Client: Which surface does this minibinder cover on its target, a nucleotidyltransferase from Bacteroides cellulosilyticus?

Target sequence: MNYNISSDEFDNLLIKELLEKLSRYFEKEKLPFYVIGATARDIIMQKLLQQRSVRHTQDLDIAIAIADWQKFEEISNGIAQMDGFEKSLSQKQRFYYKKVYEIDIIPFGEVAKEDKCIYWPPEEEFKMSVQGFDEALKDFMIVRVDGEFDIRVH

Starting binder: DEFEEAKAFLVRLLKYFGYIAADGEPETVEEDADGYVLLRTRDGEVFAYRPVDPELRRFLLERMAR

A model of the two together, with the target as the first chain:
């Protein structure tokens, strides 16, 4: 499914530049990412109802399919080096854009264990279920922003 | 009846996405002259839905069935 969105339809002016920077980064890394969570819900509802977007929270959740934690560290460091991005000091999945936009990156795929959970290194005492991600994220909308770049929305 | 089917889909979807509590109900649901389902939540949000995209409807029905 293919849809178009104008950046005027977002309530937050930072979301376009954030998504564009992430899209360029992940394209360079040849690693697809998927917009999930509240942002995805809001885009889906906007396209279903053909009306302006409801006010977004300042949260972006994305998912990436990776094989191992070394790849996650490479991605995490690469994102933290882009202008305006910072790693969270306390949560390994979390980043901030321009100090106000919170971004969670959820790895899935081969990095998960047999119980369909990811265990965050090095102590692996924090776990997160990614059960069903492999099947669910095969179905997504492709949304073109301002005719300039595509995002995958689930 | 097309209105009742669209109403049921919209109510289910709004519960799925958390705009309405799973055991809640909308404040009002009406059909306008153009065939829109006009739904108002109890906290004052208004949703106007007309079923013109069957591919997106199917995508959401499959997602909600998981």
């Amino acid at each position: 499914m293919n849809y178009n969105i104008s950046s005027d339809e977002f309530d937050n002016l930072l979301i376009k530049e954030l998504l564009e920077k992430l899209s360029r980064y992940f394209e360079k890394e040849k690693l697809p990412f998927y917009v999930i969570g509240a942002t995805a819900r809001d885009i889906i509802m906007q396209k279903l109802l053909q009306q302006r977007s409801v006010r977004h929270t300042q949260d972006l959740d994305i998912a990436i399919a990776i094989a191992d934690w070394q790849k996650f560290e490479e991605i995490s460091n690469g994102i933290a080096q882009m202008d305006g991005f910072e790693k969270s000091l306390s949560q390994k999945q979390r980043f901030y854009y321009k100090k106000v936009y919170e971004i969670d990156i959820i790895p899935f795929g081969e990095v998960a264990k047999e119980d369909k959970c990811i265990y965050w290194p090095p102590e692996e005492e924090f776990k997160m279920s990614v059960q069903g991600f492999d099947e669910a994220l095969k179905d997504f909308m492709i949304v073109r922003v301002d005719g300039e770049f595509d995002i995958r929305v689930h | 009846d097309e209105f009742e089917e669209a109403k049921a889909f919209l109510v289910r979807l709004l519960k799925y996405f958390g705009y309405i509590a799973a055991d809640g109900e909308p404040e009002t649901v009406e059909e306008d002259a153009d065939g829109y389902v006009l739904l108002r939540t109890r906290d004052g949000e208004v949703f106007a839905y007309r079923p013109v995209d069957p591919e997106l409807r199917r995508f959401l029905l499959e997602r909600m069935a998981r």

Consultant: It covers a largely hydrophobic helix face around the target's Ile44, Met45, Leu48 and Leu49, bordered by Arg41, the N-terminus and a loop containing Asp139. Every structure and effect here is a model's prediction, untested by experiment. Each candidate changes binder residues and is compared with the working design, the best so far.

Client: Does changing Phe17 to Leu and Tyr19 to Val reduce binding?

Consultant: Yes, predicted binding falls sharply, and no reliable complex emerges. In the working design, Phe17 lies against target Arg41, Ile44 and Met45, while Tyr19 hydrogen-bonds to Arg41 and Asp42. Smaller aliphatic side chains probably cover less, and valine's cannot hydrogen-bond.

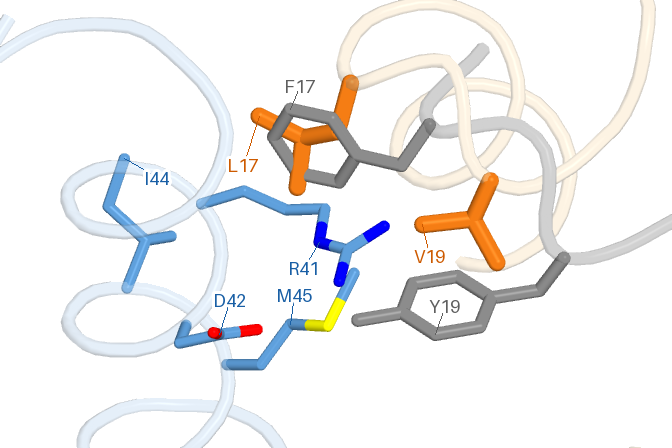
Phe17 to Leu and Tyr19 to Val near Arg41 and Met45, with old side chains gray, new ones orange and target residues blue. Only one of the repeated predictions is pictured each time, with dashes for its possible hydrogen bonds; only those that persist from model to model count as bonds in the text.

Client: Can a candidate with Tyr19 to Leu and Arg63 to His out-bind the working design?

Consultant: No, it is predicted to fall far short, with no dependable placement. Leucine lacks Tyr19's hydroxyl, and histidine may not reach target His154 as Arg63 does. Either could be responsible.

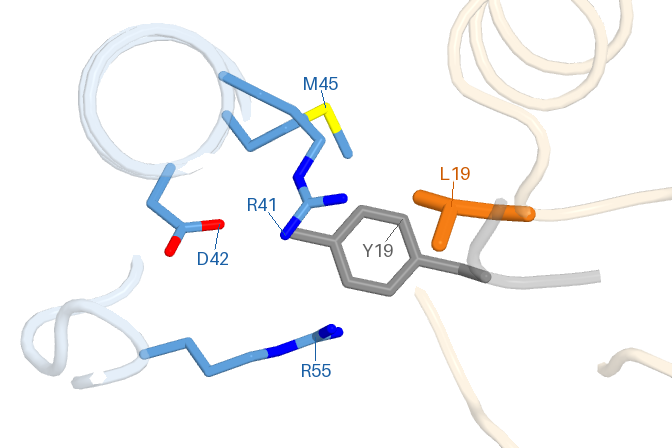
Tyr19 to Leu beside target Arg41, Asp42 and Met45.

Client: Do Leu14 to Met, Phe17 to Leu and Ala48 to Val make the binder stickier?

Consultant: No, far less sticky in the model, which cannot settle on a complex. Leu14 and Ala48 only graze the target, so losing Phe17's ring over target Met45 is a plausible, unisolated cause.

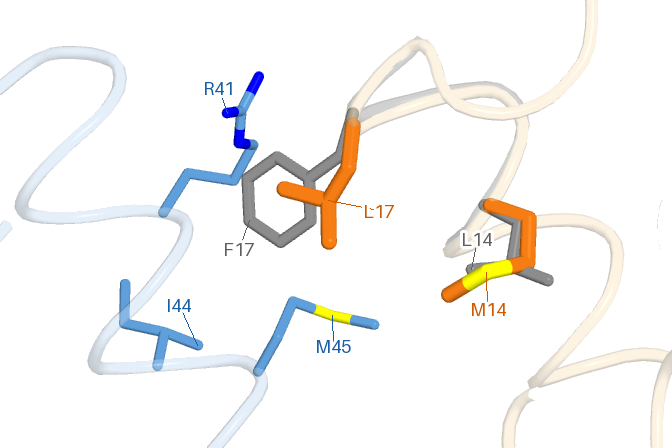
Phe17 to Leu and Leu14 to Met, overlaid on the working design's pose near target Arg41, Ile44 and Met45.

Client: What consequence does Leu14 to Asn have?

Consultant: Predicted binding becomes much weaker, and the placement uncertain. Leu14's faint contact with target Met45 hardly explains that. Perhaps this first-helix leucine supports the binder's own core, where a polar amide would fit poorly.

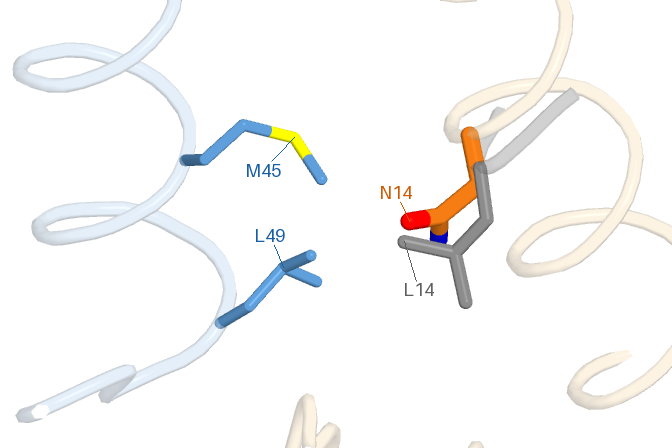
Leu14 to Asn near target Met45 and Leu49.

Client: With Leu13 to Tyr, Phe47 to Arg and Leu56 to Ala, would binding suffer?

Consultant: Yes, severely, the model predicts, and it finds no trustworthy arrangement. Leu13 and Phe47 normally cover target Met45, and Leu56 meets Lys47 and Leu48. Adding bulk, adding charge and trimming a side chain could each disrupt this greasy patch.

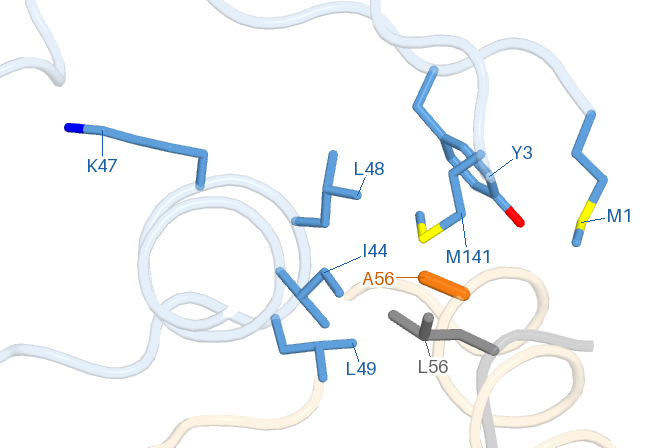
Leu56 to Ala near target Lys47 and Leu48.

Client: Do Phe9 to Tyr and Leu56 to Tyr reduce binding?

Consultant: Yes, greatly in the prediction, leaving no credible complex. Both original residues rest against target Leu48. The tyrosines may crowd it or bury hydroxyls without partners.

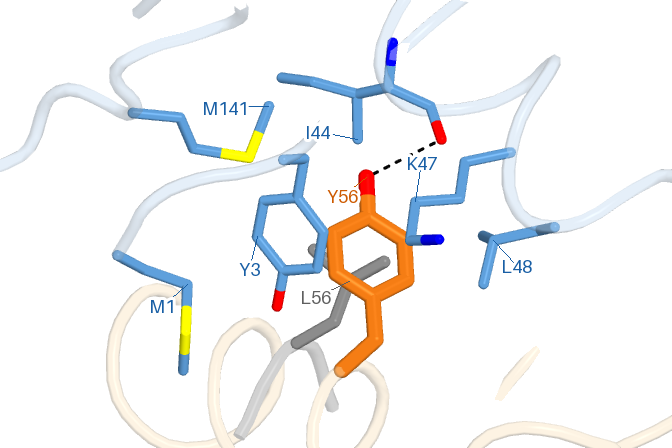
Leu56 to Tyr near target Ile44, Lys47 and Leu48.

Client: Can Glu55 to Ala with Phe59 to Arg beat the working design?

Consultant: No, it is predicted to fall short. Ala55 nearly loses target Met1. Arg59 keeps Met1 and forms a salt bridge with Asp139, but gives up the ring's contact with Phe140. Binder Arg63 and Arg66 also gain salt bridges, yet these apparently cannot replace the lost packing.

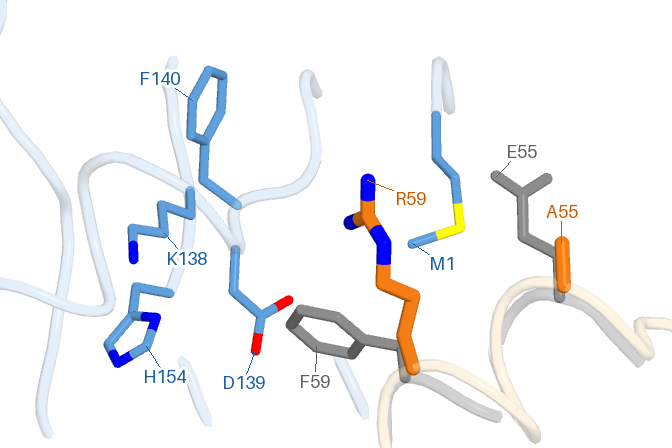
Phe59 to Arg and Glu55 to Ala near target Met1, Asp139 and Phe140.

Client: Does Glu62 to Arg make the binder stickier?

Consultant: Yes, stickier by prediction. Glu62, on the second helix, puts a negative charge near target Asp139. Arginine turns that likely repulsion into a salt bridge, and Arg62 joins the working design.

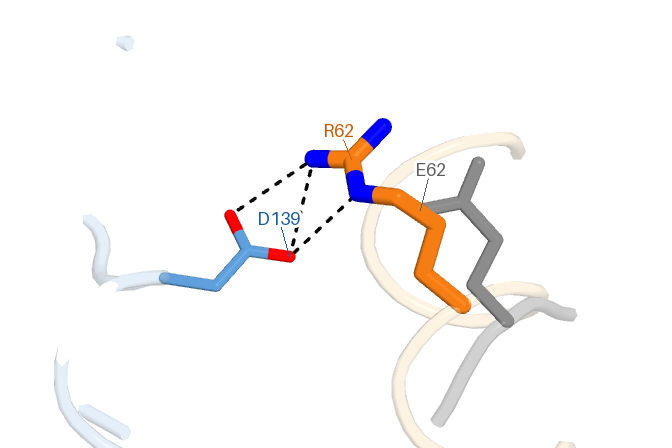
Glu62 to Arg beside target Asp139.

Client: What follows from Lys7 to Ala, Val52 to Asp and Glu55 to Phe?

Consultant: Modelled binding becomes weaker. Position 7 has no lasting target contact either way, Asp52 loses valine's light touch on target Gln50, and Phe55 only skims Met1. Binder Phe9 also leaves Leu48, suggesting a wider disturbance.

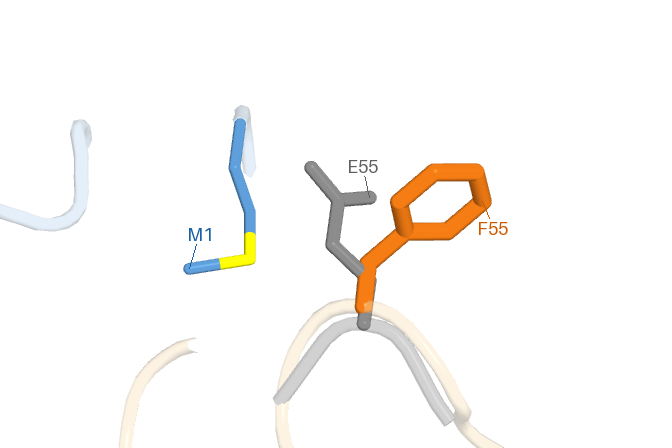
Glu55 to Phe beside target Met1.

Client: With Leu38 to Val, Leu39 to Val and Leu56 to Met, would binding suffer?

Consultant: No, predicted binding actually improves, and all three are kept. Leu56 touches target Tyr3, Lys47 and Leu48; Met56 gives up Lys47 here but adds Met1 and Met141. Its flexible chain may fit this hollow better. The valines make no sustained target contact, but could help by favoring their strand, so credit remains uncertain.

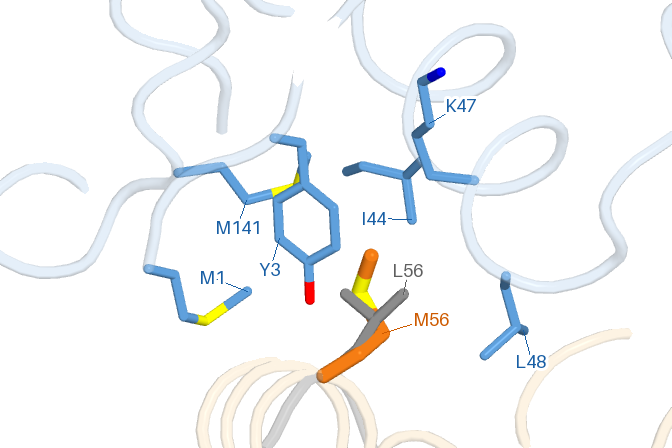
Leu56 to Met among target Met1, Tyr3, Leu48 and Met141.

Client: Do Tyr49 to Asp, Phe59 to Tyr and Leu60 to Asn reduce binding?

Consultant: Yes, the predicted loss is large, with no convincing complex. Tyr49 covers target Leu48 and Leu49, Phe59 meets Phe140 and Met141, and Leu60 covers Ile44 and Leu48. Each replacement is more polar, which probably suits these oily partners badly.

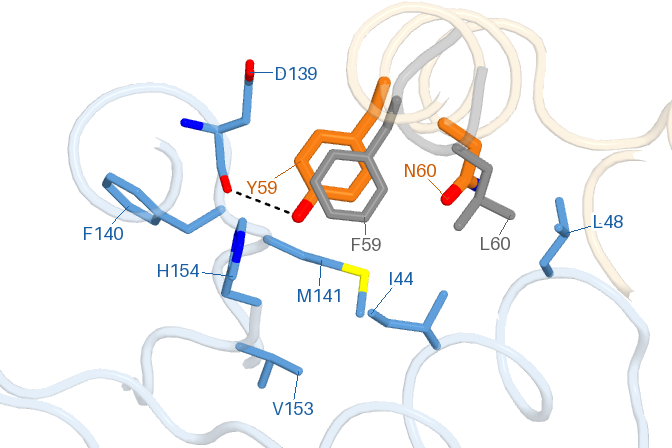
Phe59 to Tyr and Leu60 to Asn near target Ile44, Leu48 and Phe140.

Client: Can Ala48 to His with Arg63 to Phe out-bind the working design?

Consultant: No, its predicted binding falls short. His48 gains a backbone hydrogen bond to target Gln51, and Phe63 meets His154 as arginine does. These contacts don't explain the decline, though removing a positive charge near Asp139 might.

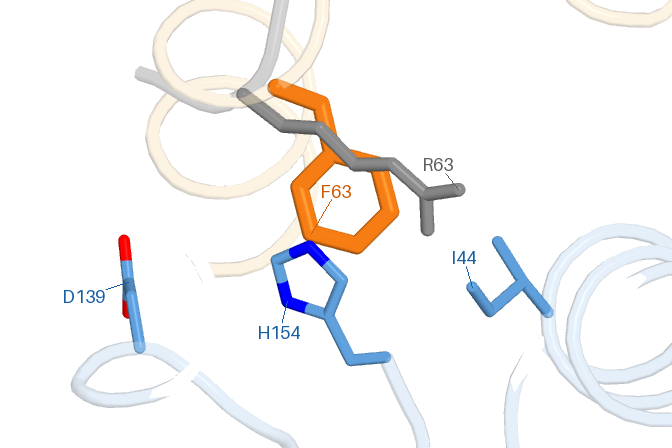
Arg63 to Phe near target Asp139 and His154.

Client: Does Met56 to Phe make the binder stickier?

Consultant: No, it is predicted to be far less sticky. The ring adds target Ile44 and Lys47 but loses Met1. Touching more residues need not mean fitting better, and a rigid ring may be too bulky here.

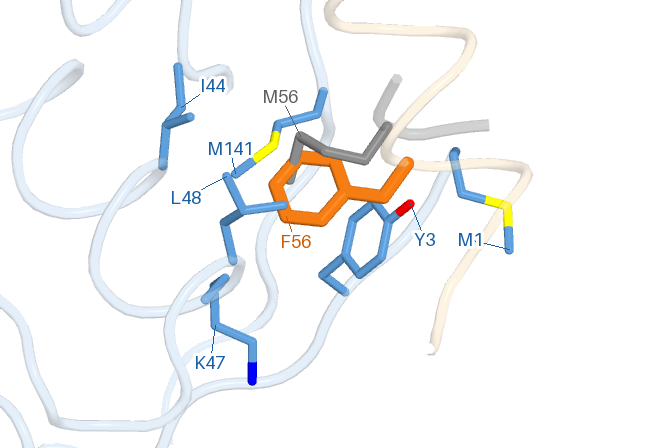
Met56 to Phe among target Met1, Ile44, Lys47 and Leu48.

Client: What consequence do Phe47 to Tyr and Phe59 to Arg have?

Consultant: Computed binding becomes much weaker. Tyr47 retains target Met45 and Leu49, but Arg59 trades all the ring's packing for a hydrogen bond to Phe140's backbone. Binder Met56 loses Met1 and Arg62 loses its salt bridge. Despite new hydrogen bonds from Phe17 and Tyr19, the second helix seems poorly seated.

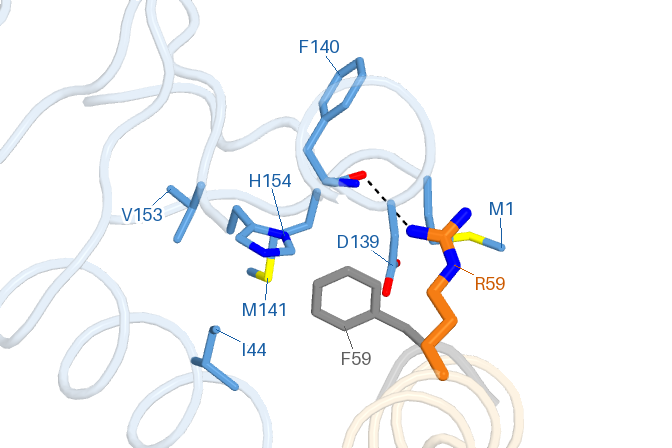
Phe59 to Arg near target Asp139, Phe140 and Met141.

Client: With Tyr19 to Lys and Val46 to Glu, would binding suffer?

Consultant: Yes, heavily, according to the model. Lys19 keeps target Met45 but loses Arg41, whose positive charge may repel it. Glu46 comes only loosely against Gln50, Gln51 and Arg52. Binder Leu13 leaves Met45 while Leu10 and Tyr36 find new contacts, suggesting a shifted binder.

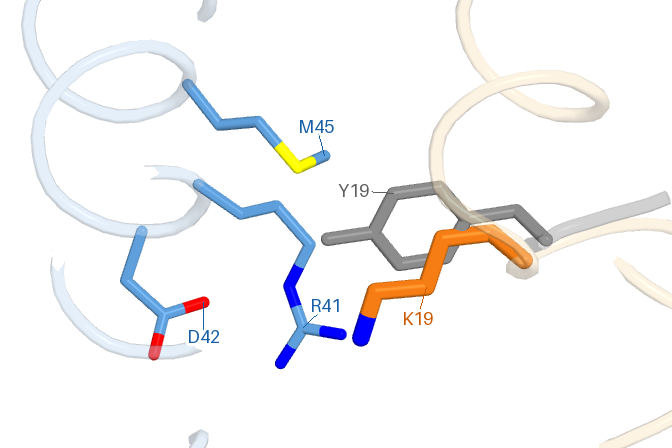
Tyr19 to Lys beside target Arg41, Asp42 and Met45.

Client: Do Tyr19 to Leu, Tyr49 to Ile and Asp53 to Tyr reduce binding?

Consultant: Yes, predicted binding drops steeply, and the binder's position is unresolved. The changes remove the groups that hydrogen-bond to target Arg41 and Tyr3, along with the ring covering Leu48 and Leu49. Their separate costs are unknown.

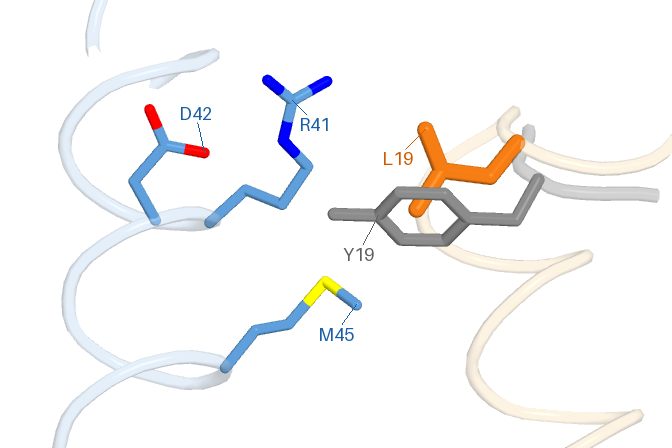
Tyr19 to Leu near target Arg41 and Met45.

Client: Can Ala48 to Pro with Arg63 to Lys beat the working design?

Consultant: Yes, the prediction says it can, and both carry forward. Lys63 stays against target His154 and adds a hydrogen bond, while Pro48, like alanine, just brushes Leu49. Binder Phe47 loses Leu49. The new bond may explain the gain, although proline could also stiffen the backbone.

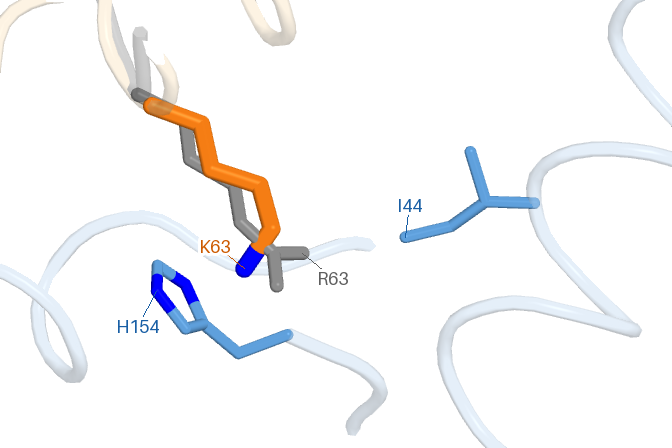
Arg63 to Lys near target Ile44 and His154.

Client: Does Phe47 to Glu make the binder stickier?

Consultant: No, less sticky in the model. This strand position leaves target Met45 for Leu49 and Gln51, and binder Met56 loses Leu48. Arg66 gains a salt bridge to target Glu135, but that apparently cannot repay the lost hydrophobic cover.

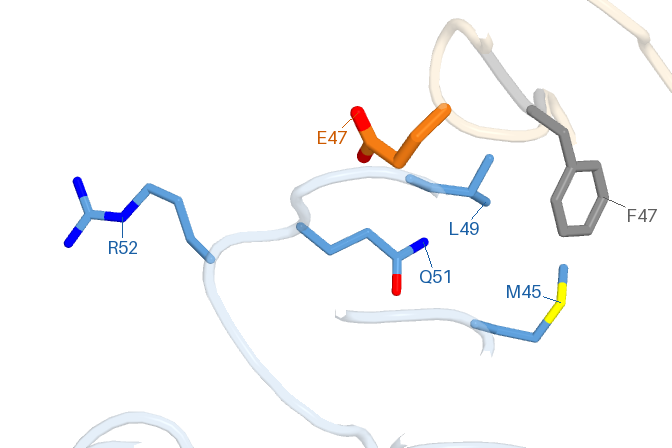
Phe47 to Glu near target Met45, Leu49 and Gln51.

Client: What does Met56 to Phe do with Pro48 and Lys63 present?

Consultant: Predicted binding becomes much weaker. Phe56 keeps methionine's partners and adds target Ile44. Some neighbors gain contacts too, but binder Phe9 loses Leu48, Tyr49 loses Leu49 and Leu60 loses Ile44. The ring seems to displace the surrounding packing.

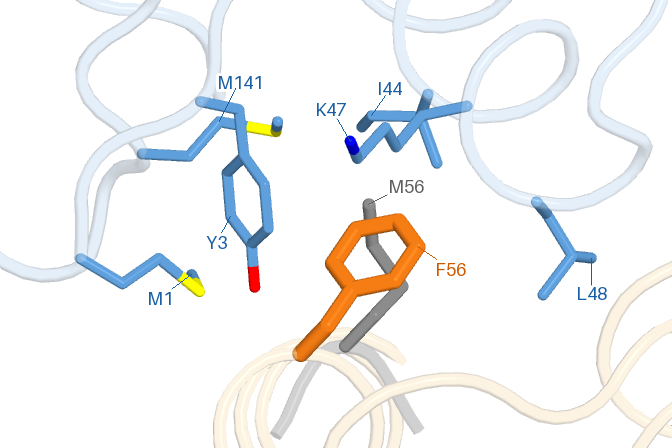
Met56 to Phe among target Ile44, Leu48 and Met141.

Client: Which design is best overall?

Consultant: The one combining Val38, Val39, Pro48, Met56, Arg62 and Lys63. Its predicted binding is far better than the starting design's, and its interface is modelled with confidence.

Final binder: DEFEEAKAFLVRLLKYFGYIAADGEPETVEEDADGYVVVRTRDGEVFPYRPVDPEMRRFLLRKMAR

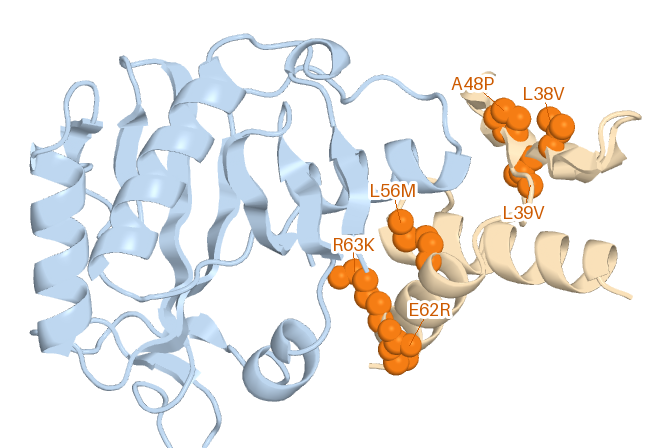
The final complex, with the target pale blue, the binder pale orange and changed side chains as orange spheres.

Client: What does this target want from a binder?

Consultant: The predictions favor hydrophobic cover for its Ile44, Met45, Leu48 and Leu49, supplied by binder Phe9, Leu13, Phe17, Phe47, Tyr49 and Leu60, with Leu14 probably supporting the fold. They favor flexible methionine at 56 and phenylalanine at 59, facing target Met1 and Met141.

At the rim, they favor hydrogen bonds from binder Tyr19 to Arg41, Asp53 to Tyr3 and Lys63 to His154, plus a positive residue at 62 opposite Asp139. They disfavor aromatic rings at 56, asparagine at 14, charges at 47 or 59, and replacing Tyr19, though the evidence for 19 and 59 comes only from combined changes. Above all, they favor adding salt bridges only where the hydrophobic packing stays intact.